The target was a TIGR02391 family protein from Actinomycetes.

Target sequence: MNQIRDLEWARKRLECYLEAVRAYDSALHSATGGRFNSELYEAAVKLEPAAKEIMRRVDPAFEDYDLVMSASRKALDSALRSISLIDDAEEFENHLGPVGPQLSASNLHPWVWEVARSLWETEHYRAAVQVAATSINAHLQQWSGRADVSDLDLLQQLLSKESPSSGKPRLRWSADPNSDEYRSMESGLRAYATGVFQCIRNRVTHDVDELTEQEGLERLAAMSLLCHLLESCSLVEEE

Starting minibinder: SGIKLKEAIRQSGGDEREMLEQHKRIIQRLAVQFGEAEIDAAELTIEEVIEVLKRFRRKSKSPEVREMIKKMIRNFEKYTQ

Backbone model:
């Protein structure tokens, strides 16, 4: 379902295919002495490749068939099921809330997902967020060589506006230092990193209440974005 | 083997039977379409069905229909072994 951006188009294409297969099947089974209708067969076959691609993306249980090597019933059933799945998705969106773009947890930044996965899969969402924060800190300590400072203090020193000094490297946004982009990202990344640790990491440390799956995902996604932005920086040391 | 199509249908069930019934209908209607004498495909042996289908393939000018017939021939060849 989530792999199709235009469900109305997909539904229309499946309906055209369904009608073509029905016409072919009805002509073949006519009790009044119908004949094989090559035009109806060709019409269905011409629509079949696109219809099957749609059905493959819509129906998790889709099993391929061959219109000739299988009874026409398999094509009819598959098309009807896919149309029903599209209609149900639209009805659920209208009554249960919209189903928007999906975020794949496996595409979250490796610093976050590699350590959170097992806790996430056992529904320990708060713990998954906690361990992701620990992982971010560990990776930043390793990258910077700063084992003497951690967490928010580490981030604030790495993203400080002060020039690098002995034992105090900096992370700098990879753009022209005289550009508006650099100024915006330097200030914004420092504020974002501070917010992530204050609003997410510190809160899950102090609150004992479990997170919902949605709350957990939102927090992991925010942390993942922070990791991506940090990795876009260059580590700059004293000259 | 020499078994008739009606016997293959009788020995089959479920999806296989529906598929063989569909093949039988296609064969009988193709005979009419090509102006041949009406045939009772159920009374043909599987080998005879294959030869009829080869003749229909030679008569058809439609690539889609020719491919359909080729698939049907392959399907029936399973019953001759």
């Amino acid at each position: 379902m989530n792999q199709i951006r235009d469900l109305e188009w997909a539904r229309k294409r499946l309906e055209c295919y369904l009608e073509a297969v029905r016409a072919y099947d009805s002509a073949l089974h006519s009790a009044t002495g119908g004949r094989f209708n090559s035009e109806l067969y060709e019409a269905a076959v011409k629509l079949e490749p696109a219809a099957k691609e749609i059905m493959r993306r819509v129906d998790p249980a889709f099993e391929d068939y061959d219109l000739v090597m299988s009874a026409s019933r398999k094509a009819l059933d598959s098309a009807l099921r896919s149309i029903s799945l599209i209609d149900d998705a639209e009805e659920f969106e209208n009554h249960l809330g919209p189903v928007g773009p999906q975020l794949s947890a496996s595409n979250l930044h490796p610093w976050v997902w590699e350590v959170a996965r097992s806790l996430w899969e056992t529904e320990h969402y708060r713990a998954a967020v906690q361990v992701a924060a620990t992982s971010i800190n560990a990776h930043l300590q390793q990258w910077s060589g700063r084992a003497d400072v951690s967490d928010l203090d580490l981030l604030q020193q790495l993203l400080s506006k002060e020039s690098p000094s002995s034992g105090k490297p900096r992370l700098r946004w990879s753009a022209d230092p005289n550009s508006d982009e650099y100024r915006s990202m330097e200030s914004g990344l420092r504020a974002y990193a501070t917010g992530v640790f204050q609003c997410i990491r510190n809160r899950v440390t102090h609150d004992v209440d479990e997170l919902t799956e949605q709350e957990g995902l939102e927090r992991l996604a925010a942390m993942s974005l922070l990791c991506h932005l940090l990795e876009s920086c260059s580590l700059v040391e004293e000259e | 083997s020499g078994i008739k199509l009606k016997e293959a249908i009788r020995q089959s069930g479920g999806d296989e039977r529906e598929m063989l019934e569909q093949h039988k209908r296609i064969i009988q209607r193709l005979a009419v379409q090509f102006g041949e004498a009406e045939i009772d495909a159920a009374e043909l042996t599987i080998e005879e069905v294959i030869e009829v289908l080869k003749r229909f393939r030679r008569k058809s000018k439609s690539p889609e229909v020719r491919e359909m017939i080729k698939k049907m021939i392959r399907n029936f060849e399973k019953y001759t072994q």

All structures and effects on binding described here were computed predictions, not measurements.

## Variant 1

The predicted effect of Q22H was stronger binding than the starting design. In binder helix 2, Q22 had touched target L28 and A71 and hydrogen-bonded to S72 and the nearby backbone. Histidine kept only the backbone bond to target L67 and lay against V68 and A71, while binder H23 gained a bond to the target's V68 backbone. A ring may have suited this partly nonpolar site better than a flexible amide. This became the baseline.

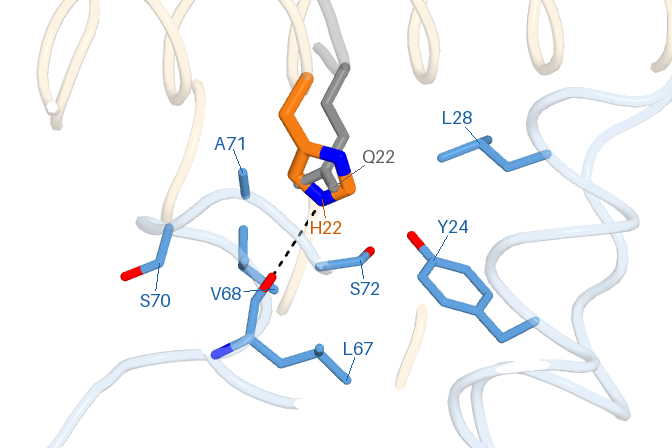
Q22H near target L67, V68 and A71, with the old side chain gray, the new one orange and target residues blue. Throughout, dashed lines are the polar contacts of just the one model drawn; the text follows the consensus of the predictions, so the two can differ.

## Variant 2

M72E was predicted to reduce affinity sharply compared with the baseline. Methionine in binder helix 4 had rested on target V68, and with glutamate the complex could not be modelled reliably. A charge beside that nonpolar side chain was plausibly costly.

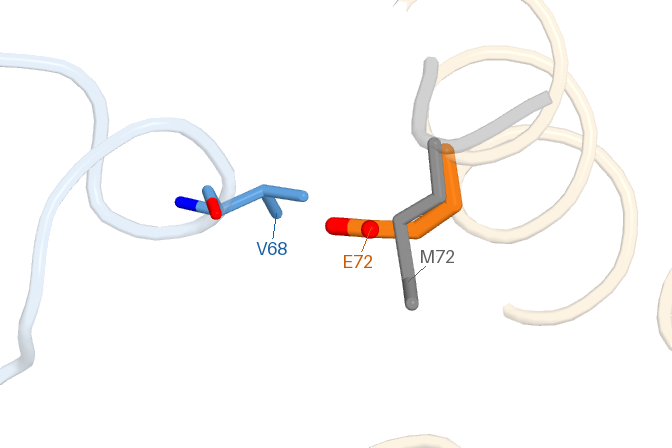
M72E beside target V68, with the variant laid onto the earlier pose.

## Variant 3

For E18D+R29E+Q33L+S62N, predicted affinity was far lower than the baseline's. Binder D18 kept the salt bridge to target R73, N62 kept the hydrogen bond to target E42, and L33 made no lasting contact. Binder E29 lost arginine's bonds to the backbone of target L28, S30 and F36. Glutamate cannot donate hydrogen bonds to carbonyls, which made it a suspect, though it was not tested alone.

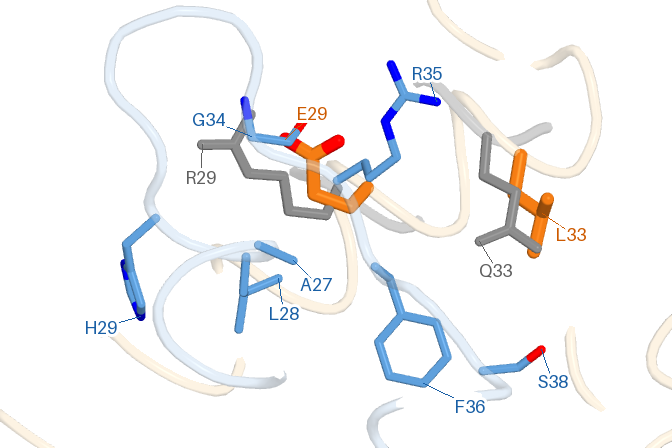
R29E and Q33L near target L28, G34, R35 and F36.

## Variant 4

The M19D+H22Q+R29Q+S62K variant was expected to bind more weakly than the baseline. Binder D19 added a bond to the target's A71 backbone, Q29 still bonded to target backbone, and K62 formed salt bridges with target E39 and E42. Binder Q22, however, touched only target L28. Undoing the earlier histidine gain may have contributed, as may placing a charge against target M69.

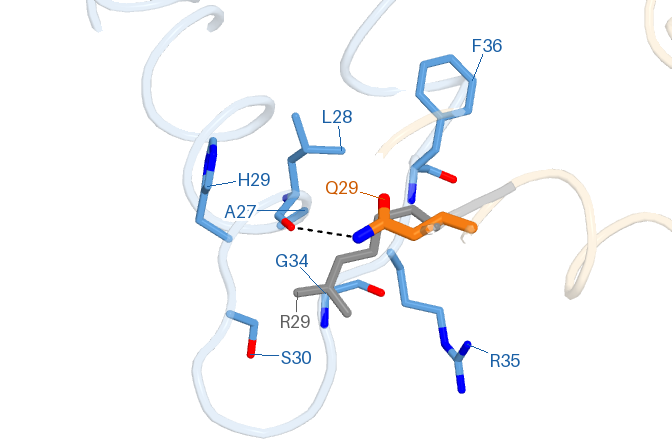
R29Q near target L28, G34, R35 and F36.

## Variant 5

R25I and the baseline came out about equivalent in predicted binding. Isoleucine in binder helix 2 still lay against target L28 and H29 but lost arginine's hydrogen bond to H29, suggesting that the bond was dispensable. The baseline kept R25.

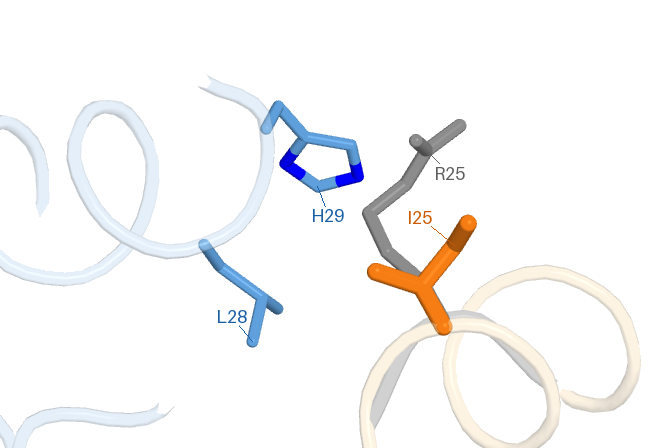
R25I beside target L28 and H29.

## Variant 6

The predicted effect of R29K+L30D+S62K+M72Y was much weaker binding than the baseline. No dependable complex emerged, so there were no new contacts to read. Binder L30 had leaned on target F36, where aspartate would be a poor partner, and tyrosine may have crowded target V68. Neither explanation was isolated.

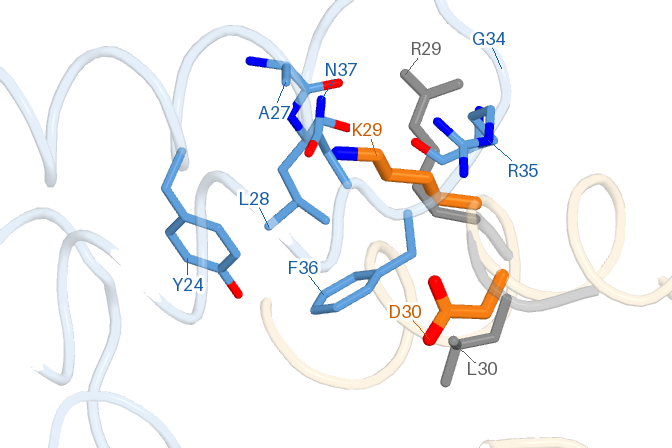
R29K and L30D near target L28 and F36, with the variant laid onto the earlier pose.

## Variant 7

E64L was predicted to enhance affinity greatly over the baseline. Glutamate in binder helix 4 had touched target Y41 and E42, putting negative charges close together. Leucine instead lay against target E42, V45 and K46, probably relieving repulsion while adding nonpolar contact. Elsewhere, binder H22 gained a hydrogen bond to target Y24, and binder D15 a salt bridge to target R73. This became the baseline.

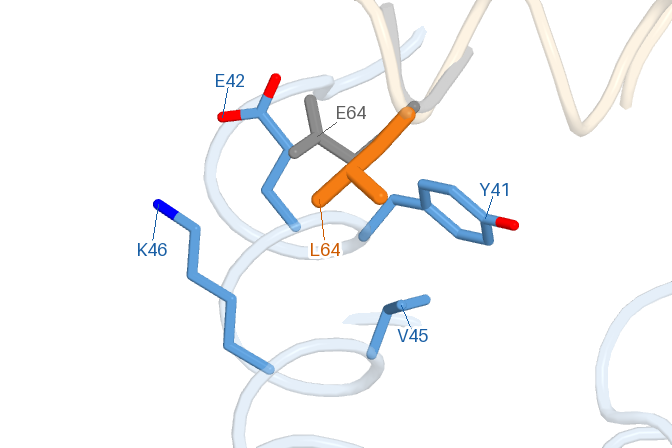
E64L among target Y41, E42, V45 and K46.

## Variant 8

With H23F, computed affinity was far lower than the baseline's. Histidine in binder helix 2 had touched target M69 and bonded to the V68 backbone. The variant adopted a different pose, with phenylalanine against target F92. The original site may have needed a smaller or more polar ring.

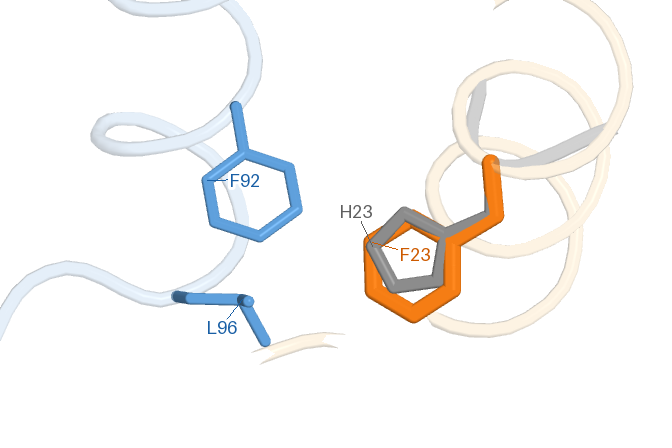
H23F near target F92 and L96, with the old binder laid onto the new pose.

## Variant 9

The M68W variant was expected to bind far more weakly than the baseline. Methionine in binder helix 4 had fitted among target F36, Y41 and V68, and tryptophan left the binder's placement uncertain. The pocket probably favored a slender, flexible nonpolar chain over a broad, rigid ring.

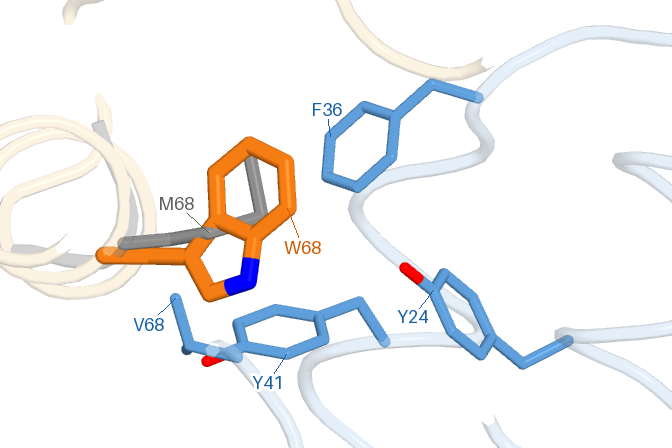
M68W among target Y24, F36, Y41 and V68.

## Variant 10

K24L+R29Q+S60E+T80V was stronger than the baseline in predicted binding. Binder positions 24 and 80 had no persistent target contact before or after, and E60 only grazed target S38. Binder Q29 kept the bonds to target L28 and F36 but lost those to S30 and G33, while binder H22 gained contact with target Y24 and L28. The contacts did not single out a cause, and R29Q had also been part of the loss in variant 4. All four replacements entered the baseline.

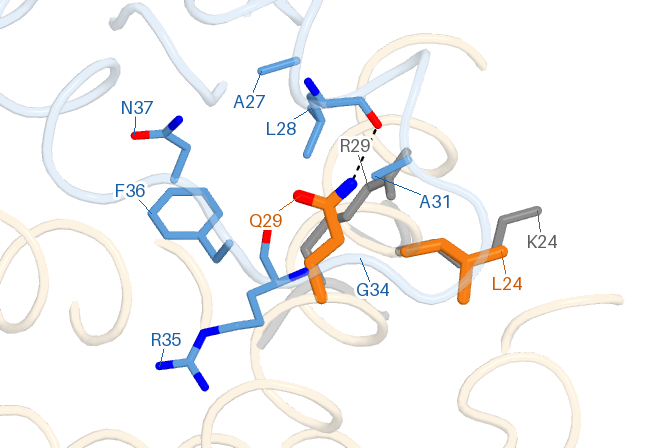
R29Q and K24L, with target L28, G34, R35 and F36.

## Variant 11

V32A was predicted to make binding neither stronger nor weaker. Valine in binder helix 2 had covered target G33, G34 and R35, whereas alanine reached only R35. Contact with the glycines apparently added little. The baseline kept V32.

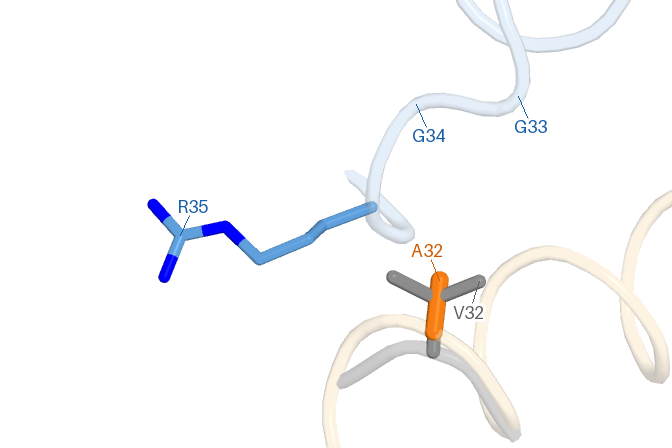
V32A beside target G33, G34 and R35.

## Variant 12

E18S+Q29H+Q33F+M68Q was predicted to reduce affinity severely, and no trustworthy binding arrangement was found. Serine at binder position 18 could not maintain the salt bridge to target R73, and rings at 29 and 33 may have crowded the target's F36 loop. Glutamine at binder 68 would also bring a polar group into methionine's nonpolar pocket. Their separate effects remained unknown.

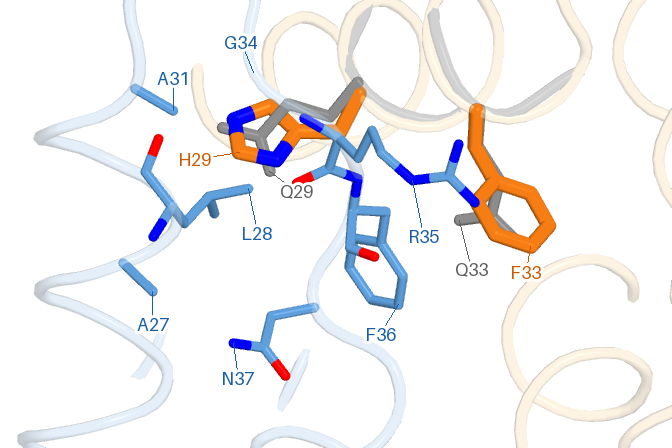
Q29H and Q33F near target G34, R35 and F36, with the variant laid onto the earlier pose.

## Variant 13

For D15E+I26T+Q29K+L30M, modelled affinity was far below the baseline's. Binder E15 lost the salt bridge to target R73, and T26 kept target F36 but lost L28 and V68. Binder K29 still bonded to the target loop, and M30 still touched F36, but binder H22 came away from target Y24. Thinner nonpolar contact around position 26 was one plausible cause among several.

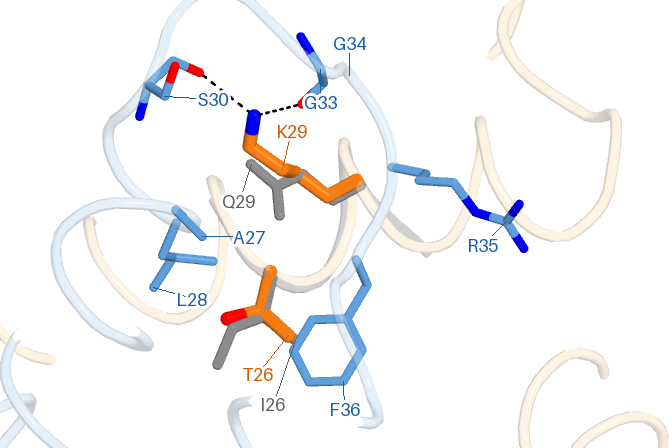
Q29K and I26T near target L28, G33, G34 and F36.

## Variant 14

The R25L+I26L+L64F+M68R variant was expected to bind much more weakly than the baseline. Its position on the target could not be established. Arginine at binder 68 would put a charge among target F36, Y41 and V68, an unpromising match, though the altered shapes at the other positions could also have mattered.

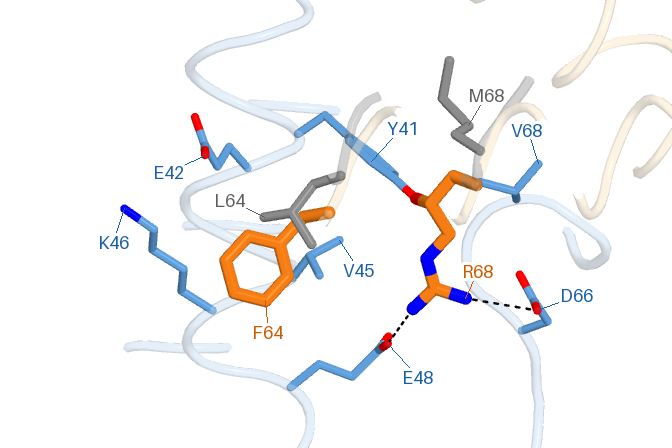
M68R and L64F near target Y41, E42, V45 and V68.

## Variant 15

I26F was weaker than the baseline in predicted binding. Phenylalanine in binder helix 2 kept target L28 and F36 but traded V68 for Y24. Binder H22 stopped resting against target Y24, and binder H23 lost target V68, suggesting that the larger ring disturbed its neighbors.

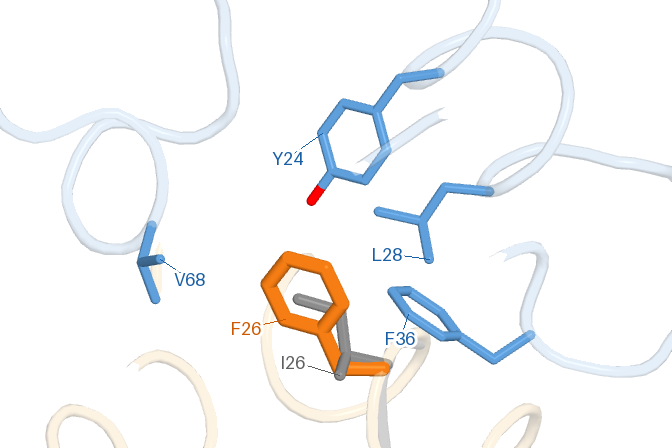
I26F among target Y24, L28, F36 and V68.

## Variant 16

The computed effect of E18Q was essentially unchanged binding. In binder helix 2, the salt bridge to target R73 became a hydrogen bond, so a neutral polar partner seemed sufficient. The baseline kept E18.

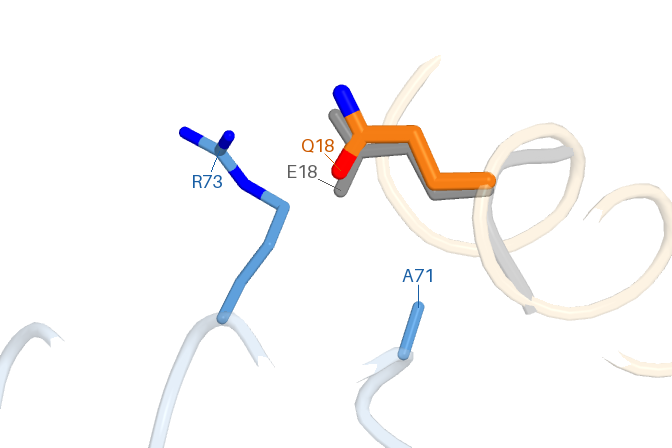
E18Q near target A71 and R73.

## Overall design

The best design was variant 10, carrying Q22H+K24L+R29Q+S60E+E64L+T80V. It had a confidently modelled interface and was predicted to bind far better than the starting design.

Final sequence: SGIKLKEAIRQSGGDEREMLEHHLRIIQQLAVQFGEAEIDAAELTIEEVIEVLKRFRRKEKSPLVREMIKKMIRNFEKYVQ

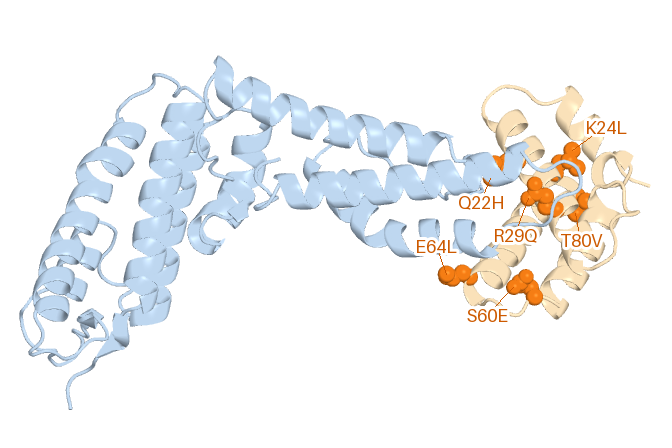
The final complex, with the target pale blue, the binder pale orange and side chains that differ from the start as orange spheres.

## What the target favored

The predictions favored nonpolar coverage of target L28, F36, Y41 and V68, supplied by binder I26, L30, V65 and M68. Isoleucine outperformed phenylalanine at 26. Every variant replacing binder M68 or M72 lost a reliable pose, although only M68W and M72E were tested alone, and M72 was not among the final design's contacts.

The clearest predicted gains came from leucine at binder 64, beside target E42 and V45, and histidine at binder 22, between target Y24 and A71. Histidine was also preferred to phenylalanine at binder 23. Arginine or glutamine at binder 29 could bond to the target backbone around L28 and F36, while binder D15 and E18 paired with target R73. Binder positions 18, 25 and 32 tolerated glutamine, isoleucine and alanine, respectively.

The predictions argued against an acid at binder 64, charges facing the target's nonpolar patch, and bulky aromatic replacements at binder 23, 26 or 68.